Researcher: The target is an iron chaperone from an unclassified Butyrivibrio, possibly just one domain, and the binder is an antibody Fv, numbered sequentially along each chain.

Target: MLNIERCPRNAYREGKCMTITDFINLQSDPKIKEILNDVYKTIREAIPDAEECISWNMPTFRKGKNIIHFAPAKKHLGIYPGPDAIEAFAGRLTDFNTSKGAIQFPYNKEIPYELIAEIAKWSYEQNAVE

Starting binder: VH: EVQLVESGGGLVKPGGSLKLSCTASGFTFSDYGMSWVRQTPEKRLEWVAFISSSGSDTYYPDTVKGRFTISRDNAENTLYLQMSSLKSEDTAIYYCARDHYDLMDYWGLGTTLTVSS VL: DIQMTQSPSSLSASLGGRVTITCKASQDIENYLAWYQHKPGKGPRLLIHYASMLAPGIPSRFSGSGSGRDYSFSISNLEPEDVATYYCLQGYEDWSFGAGTKLELK

Folding the sequences together gives this model.
Amino acid sequence: MLNIERCPRNAYREGKCMTITDFINLQSDPKIKEILNDVYKTIREAIPDAEECISWNMPTFRKGKNIIHFAPAKKHLGIYPGPDAIEAFAGRLTDFNTSKGAIQFPYNKEIPYELIAEIAKWSYEQNAVE
Amino acid sequence: EVQLVESGGGLVKPGGSLKLSCTASGFTFSDYGMSWVRQTPEKRLEWVAFISSSGSDTYYPDTVKGRFTISRDNAENTLYLQMSSLKSEDTAIYYCARDHYDLMDYWGLGTTLTVSS
Amino acid sequence: DIQMTQSPSSLSASLGGRVTITCKASQDIENYLAWYQHKPGKGPRLLIHYASMLAPGIPSRFSGSGSGRDYSFSISNLEPEDVATYYCLQGYEDWSFGAGTKLELK
């Protein structure tokens, strides 16, 4: 759902905010585009009550505050669920490059969509503000 | 191509009022939130006001709340900052900045306000 | 209010060299940190957002890193046009800026 009224600080008139789908459609590499669509659907289904927007130039799910971002890099999908989620899932992220706020999923390996869904749901439950 | 031009700065005595303007071109003004940020004589940057693209939401830090009012006229592509009860610490160069996805991605050249007795 | 402690306040470096500037936040800001370049007579220019992501059109000799409370910004292969003051900005909760770092060439 387009979140026109809840672009934070950027309360947007109807139809003018870039949607996550708009962002994905701007990607030129069809393989990256397919991965981003799959990530988008995965997270949307995991946290259906979260609002969708673009924040800090990234596809974003938010509820009162930002819950999770995702964005393409040259060689990996970036997932940005915040540091608490990465700490909580550390045992399941040992095969991936991580920092305190970011997870890198290389395009040349299978993307673990079910894990992404679990992380998104966990982050929503910890961070959503009514 | 994006251009933001501030105007309306000048010399004002403490307790006075002044209204700044920022004229936008090179983009669809009504699609973007806007902010005012000031640079003090000590070269510190301070955010002072934000307004959403429609004008329906405004935000201020406590330092100017109640004294400053941000507004916009989307038909005239113009952003405003009405300042009242001015203090010497309000002396600064005032920039307008375009907010794009919670980031200030383009800034104007600035206009100078001096508050002095 | 989130305080941003930026260091150093000034530095000098040679053409072609590398410099690093740091910002420390008074609390975890979850990578909501941007870096700006400011030259006199111009508006600030966005270089880096979300701690490490290049803004559009910004050359890769600019880089950012860090997380939590501790963030770094680096310029490699310094050019004369890099003479400026650099500011960090946190966007986690209301915007606040670091005090700035003035970069000069030797």

What is the site like?

Modeller: It spans strands and loops around the target's Trp56, which touches both antibody chains. Nearby are nonpolar Met18, Ile54 and Met58, and polar Asn57, Arg62 and His69. All structures and outcomes here are computed predictions, with no binding measured.

Researcher: The first candidate has phenylalanine, glycine and isoleucine in place of heavy-chain Tyr101, Asp102 and Leu103, respectively, plus glycine in place of light-chain Asn31. How does it fare?

Modeller: It is far less likely to bind, by the model, and has no reliable pose. Glycine cannot supply Asp102's hydrogen bond to target Ser55 or salt bridge to Arg62, though the blame may be shared. The starting design remains the baseline.

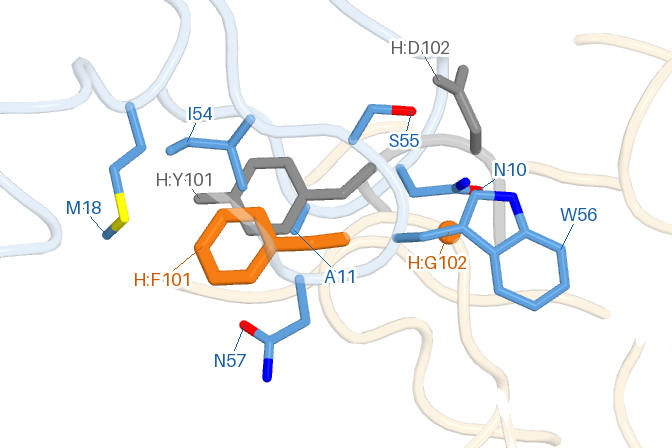
Heavy-chain phenylalanine 101 and glycine 102 near target Ser55 and Trp56, with old side chains gray, new ones orange and target residues blue. Each close-up shows one of several predicted models, with close polar atoms joined by dashes; a bond that most other predictions lack is treated as absent in the text.

Researcher: What about glutamate in place of light-chain Asp28?

Modeller: That is predicted to be helpful, and joins the baseline. Aspartate only grazes target Pro83, whereas glutamate packs against it and forms a salt bridge with Lys100. The extra methylene probably brings the same charge within reach.

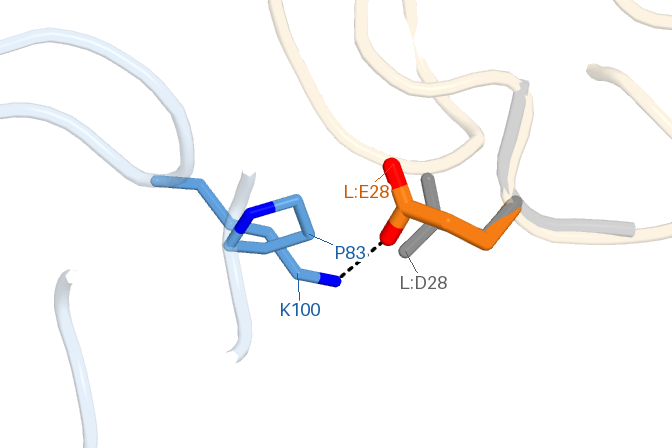
Glutamate in place of light-chain Asp28, with target Pro83 and Lys100.

Researcher: And phenylalanine in place of heavy-chain Leu103, with proline, tryptophan and phenylalanine in place of light-chain Tyr32, Tyr50 and Tyr92?

Modeller: The combination is predicted to be very harmful, leaving no credible pose. Proline cannot reproduce Tyr32's hydrogen bonds to target Asn66 and His69, and larger rings at 103 and 50 may crowd Trp56. No individual cause is isolated.

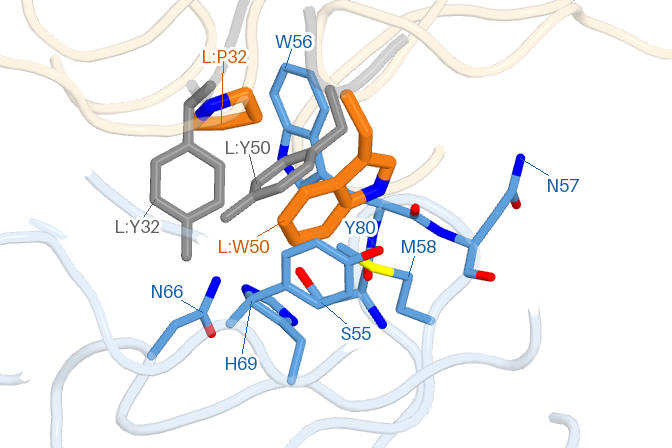
Light-chain tryptophan 50 and proline 32, overlaid on the earlier pose near target Trp56, Asn66 and His69.

Researcher: Tyrosine in place of heavy-chain Asp57?

Modeller: By the model, binding becomes much less likely. Asp57 has no stable contact in this baseline, and tyrosine merely brushes target Ala11. The pose moves: heavy-chain Tyr101 gains a hydrogen bond to Met18's backbone but leaves Ser55 and Asn57, and light-chain His49 loses its bond to Asn57. The damage seems indirect.

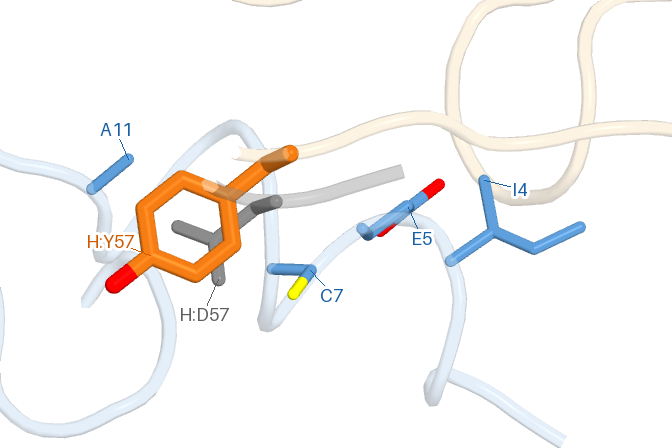
Tyrosine in place of heavy-chain Asp57, with target Ile4, Glu5, Cys7 and Ala11.

Researcher: How does threonine in place of light-chain Gly91 do?

Modeller: It is predicted to be severely harmful, and no dependable pose emerges. Glycine just reaches target Trp56, so a branched side chain may not fit, or may distort the CDR-L3 loop.

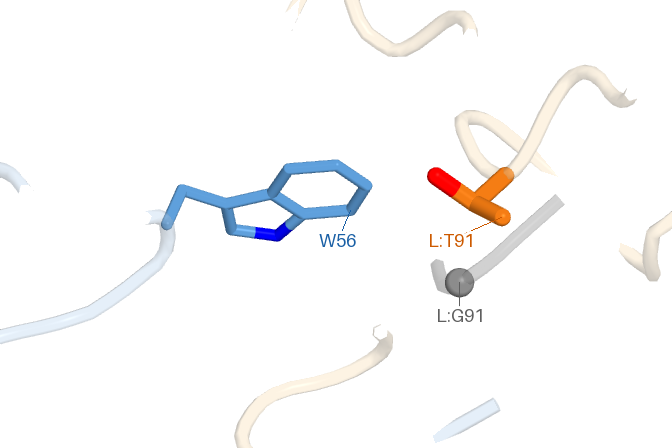
Threonine in place of light-chain Gly91, with target Trp56.

Researcher: Suppose we put valine in place of heavy-chain Leu103.

Modeller: That candidate is less likely to bind, by the model. Valine still touches target Trp56, but the pose shifts. Light-chain His49 loses its hydrogen bonds to Asn57 and Trp56's backbone, and light-chain Tyr50 leaves His69. The shorter side chain may seat the tryptophan differently.

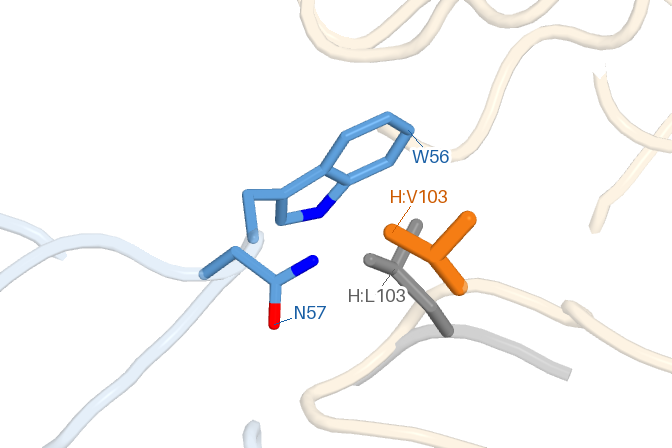
Valine in place of heavy-chain Leu103, with target Trp56 and Asn57.

Researcher: What of asparagine, phenylalanine and isoleucine in place of heavy-chain His100, Tyr101 and Leu103, with aspartate back in place of light-chain Glu28?

Modeller: Together they are predicted to be strongly harmful. Position 100 makes no lasting contact either way. Phenylalanine keeps the backbone hydrogen bond to target Trp56 but leaves Ser55 and Asn57, while aspartate gives up the bridge to Lys100. In the shifted pose, heavy-chain Asp102 loses Arg62 and light-chain His49 loses its hydrogen bonds. These mutations cannot be judged separately here.

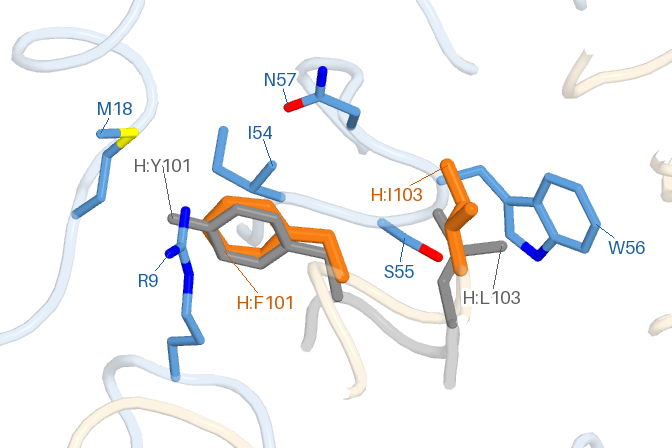
Heavy-chain phenylalanine 101 and isoleucine 103, with target Met18 and Ile54 through Asn57.

Researcher: Tryptophan in place of heavy-chain Tyr59?

Modeller: This is predicted to be harmless, with no real gain, so the baseline stands. The pose moves, but neither ring holds a steady contact with the target.

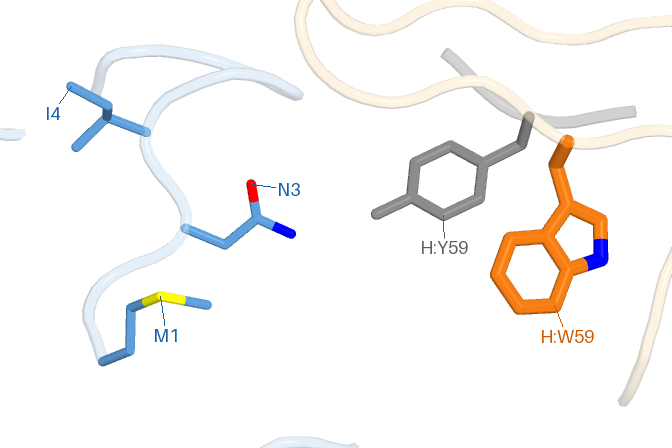
Tryptophan in place of heavy-chain Tyr59, with target Met1, Asn3 and Ile4.

Researcher: Consider leucine and isoleucine in place of heavy-chain Tyr101 and Leu103, with alanine in place of both light-chain Gly91 and Asp94.

Modeller: The model makes this far less likely to bind and finds no convincing pose. Asp94 has no stable contact, but the others all border target Trp56. Reshaping its surroundings is a plausible cause.

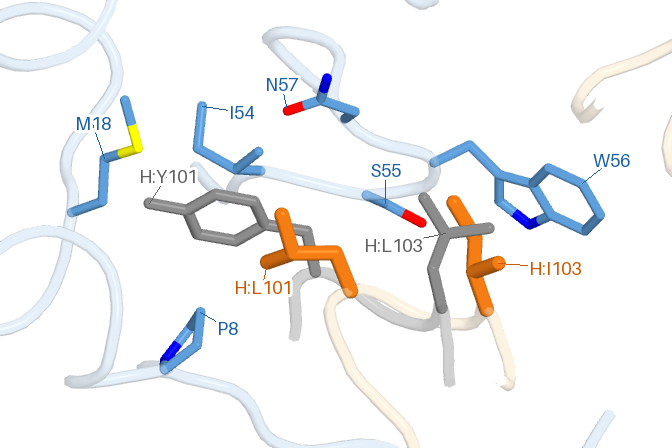
Heavy-chain leucine 101 and isoleucine 103, with target Met18, Ile54 and Trp56.

Researcher: And phenylalanine, glycine and isoleucine in place of heavy-chain Tyr101, Asp102 and Leu103, now with aspartate in place of light-chain Glu28?

Modeller: The set is predicted to be very harmful, with no trustworthy pose. It removes the side chains that bridge to target Arg62 and Lys100, and glycine may also loosen CDR-H3.

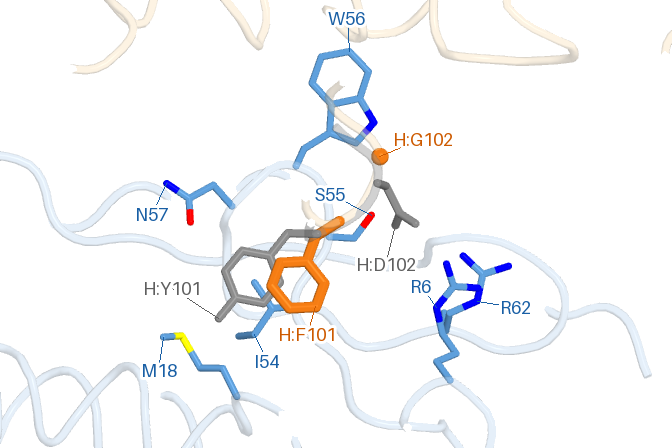
Heavy-chain phenylalanine 101 and glycine 102, with target Ser55, Trp56 and Arg62.

Researcher: What does leucine in place of heavy-chain Tyr101 do alone?

Modeller: Binding is much less likely, by the model, which settles on no pose. Tyrosine lies against target Met18, Ile54, Ser55 and Asn57 while its backbone bonds to Trp56. Leucine is hydrophobic too, but probably cannot replace that broad, flat ring.

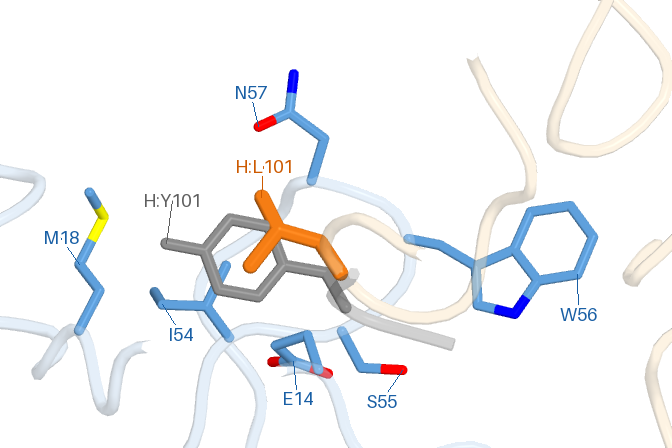
Leucine in place of heavy-chain Tyr101, with target Met18 and Ile54 through Asn57.

Researcher: Phenylalanine in place of light-chain Ala34?

Modeller: The mutation is predicted to be highly harmful, yielding no reliable pose. Alanine's methyl already meets target Trp56, so a ring would probably take space the tryptophan needs.

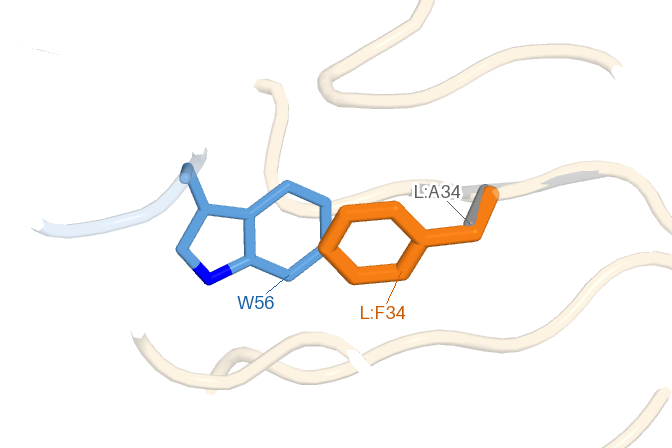
Phenylalanine in place of light-chain Ala34, overlaid on the earlier pose beside target Trp56.

Researcher: How about isoleucine in place of heavy-chain Leu103 by itself?

Modeller: It is predicted to be harmful. Packing against target Trp56 persists, but the pose shifts and light-chain His49 loses its hydrogen bond to that residue's backbone. Like valine, isoleucine branches close to the backbone, which suggests that shape matters here.

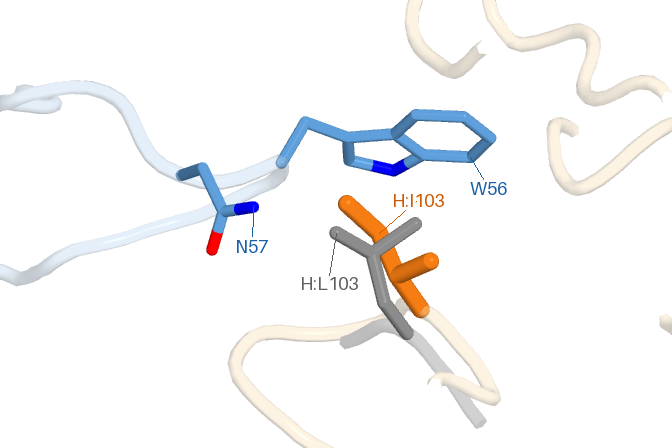
Isoleucine in place of heavy-chain Leu103, with target Trp56 and Asn57.

Researcher: And phenylalanine in place of light-chain Tyr50?

Modeller: This candidate is more likely to bind, by the model, and becomes the baseline. The pose adjusts, yet either ring rests on target Trp56, Met58, His69 and Tyr80, so the contacts don't explain the gain. Perhaps the hydroxyl is costly to bury.

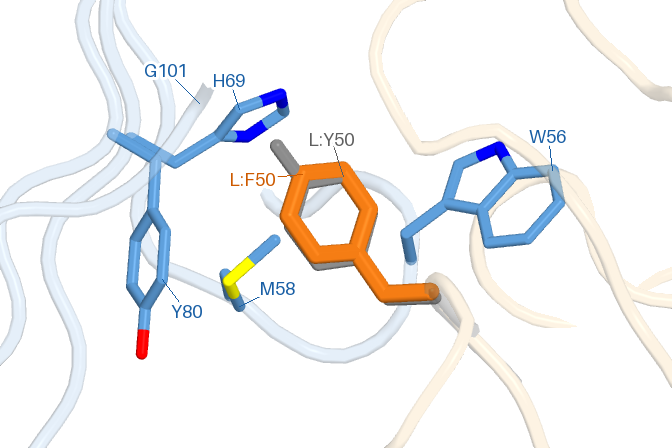
Phenylalanine in place of light-chain Tyr50, with target Trp56, Met58, His69 and Tyr80.

Researcher: On that baseline, what does isoleucine in place of heavy-chain Leu103 do?

Modeller: Again it is predicted to be harmful. It still meets target Trp56, but now the pose shift separates heavy-chain Asp31 from target Lys16. Leucine seems to position the binder better in both backgrounds.

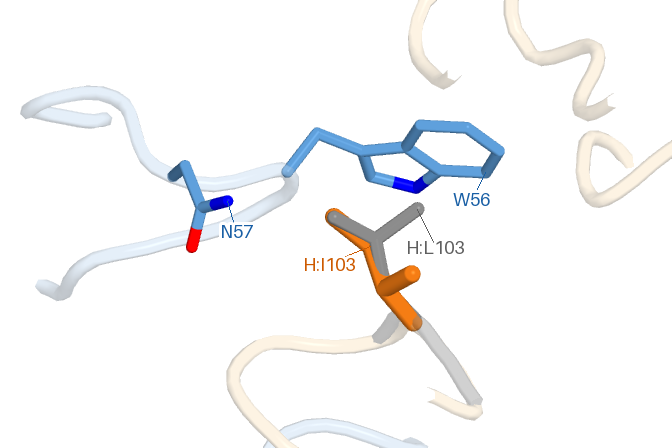
Isoleucine in place of heavy-chain Leu103, beside target Trp56 and Asn57.

Researcher: What about histidine, arginine, arginine and phenylalanine in place of heavy-chain Tyr32, Ser53, Tyr59 and Tyr101?

Modeller: The group is predicted to be helpful and is carried forward. Where serine only skims target Arg6 to Pro8, Arg53 packs against Glu5 and hydrogen-bonds to it and to Arg6's backbone. Tyr59 touches target Ile4 in this baseline, whereas arginine lies against Met1, as heavy-chain Phe50 now does. Phe101 keeps tyrosine's contacts and regains Met18, while position 32 has no steady contact. A closer grip on the target's N-terminus may explain the gain, but no single mutation can take credit.

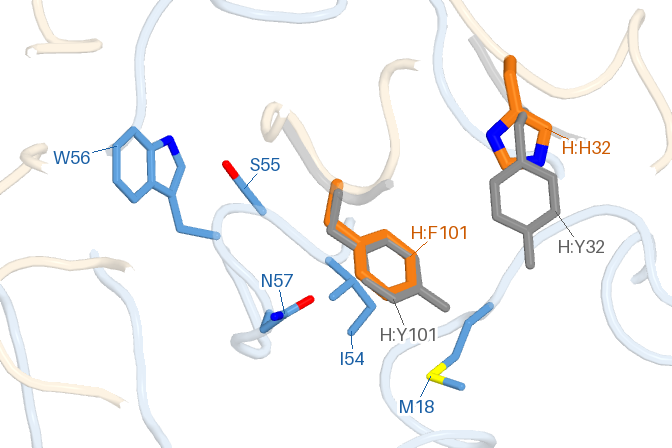
Phenylalanine in place of heavy-chain Tyr101 and histidine in place of heavy-chain Tyr32, with target Met18 and Ile54 through Asn57.

Researcher: Which design is best overall?

Modeller: That one, combining those heavy-chain mutations with light-chain Glu28 and Phe50. By the model, it is far more likely to bind than the start, and its interface is confidently predicted.

Final binder: VH: EVQLVESGGGLVKPGGSLKLSCTASGFTFSDHGMSWVRQTPEKRLEWVAFISRSGSDTRYPDTVKGRFTISRDNAENTLYLQMSSLKSEDTAIYYCARDHFDLMDYWGLGTTLTVSS VL: DIQMTQSPSSLSASLGGRVTITCKASQEIENYLAWYQHKPGKGPRLLIHFASMLAPGIPSRFSGSGSGRDYSFSISNLEPEDVATYYCLQGYEDWSFGAGTKLELK

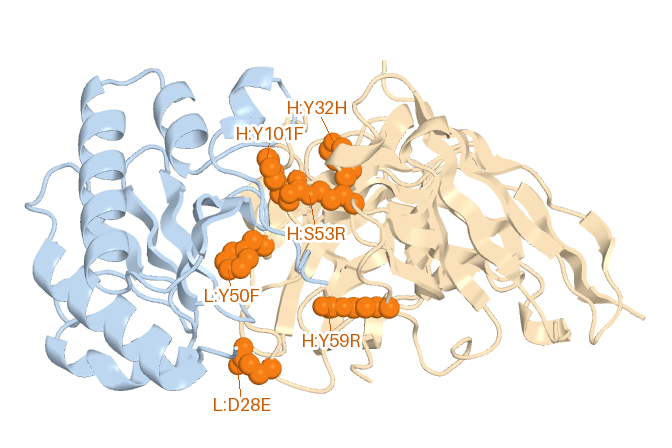
The final complex, with the target pale blue, the binder pale orange and side chains that differ from the start as orange spheres.

Researcher: So what does this target want from a binder?

Modeller: The predictions favor a close fit around target Trp56: leucine at heavy-chain 103, an aromatic ring at heavy-chain 101, phenylalanine at light-chain 50, and small residues at light-chain 34 and 91. Around that core, they favor keeping the hydrogen bonds of light-chain Tyr32 and His49, and acids that reach the target's positive charges, with heavy-chain Asp102 facing Arg62 and light-chain Glu28 facing Lys100.

At the target's N-terminus, the best model uses heavy-chain Ser52, Arg53, Ser54 and Ser56 to hydrogen-bond with Glu5, while Met1 rests against heavy-chain Trp47, Phe50 and Arg59 and light-chain Trp95.

The predictions argue against added bulk at light-chain 34 or 91 and, in the heavy chain, against valine or isoleucine at 103, leucine at 101 and tyrosine at 57.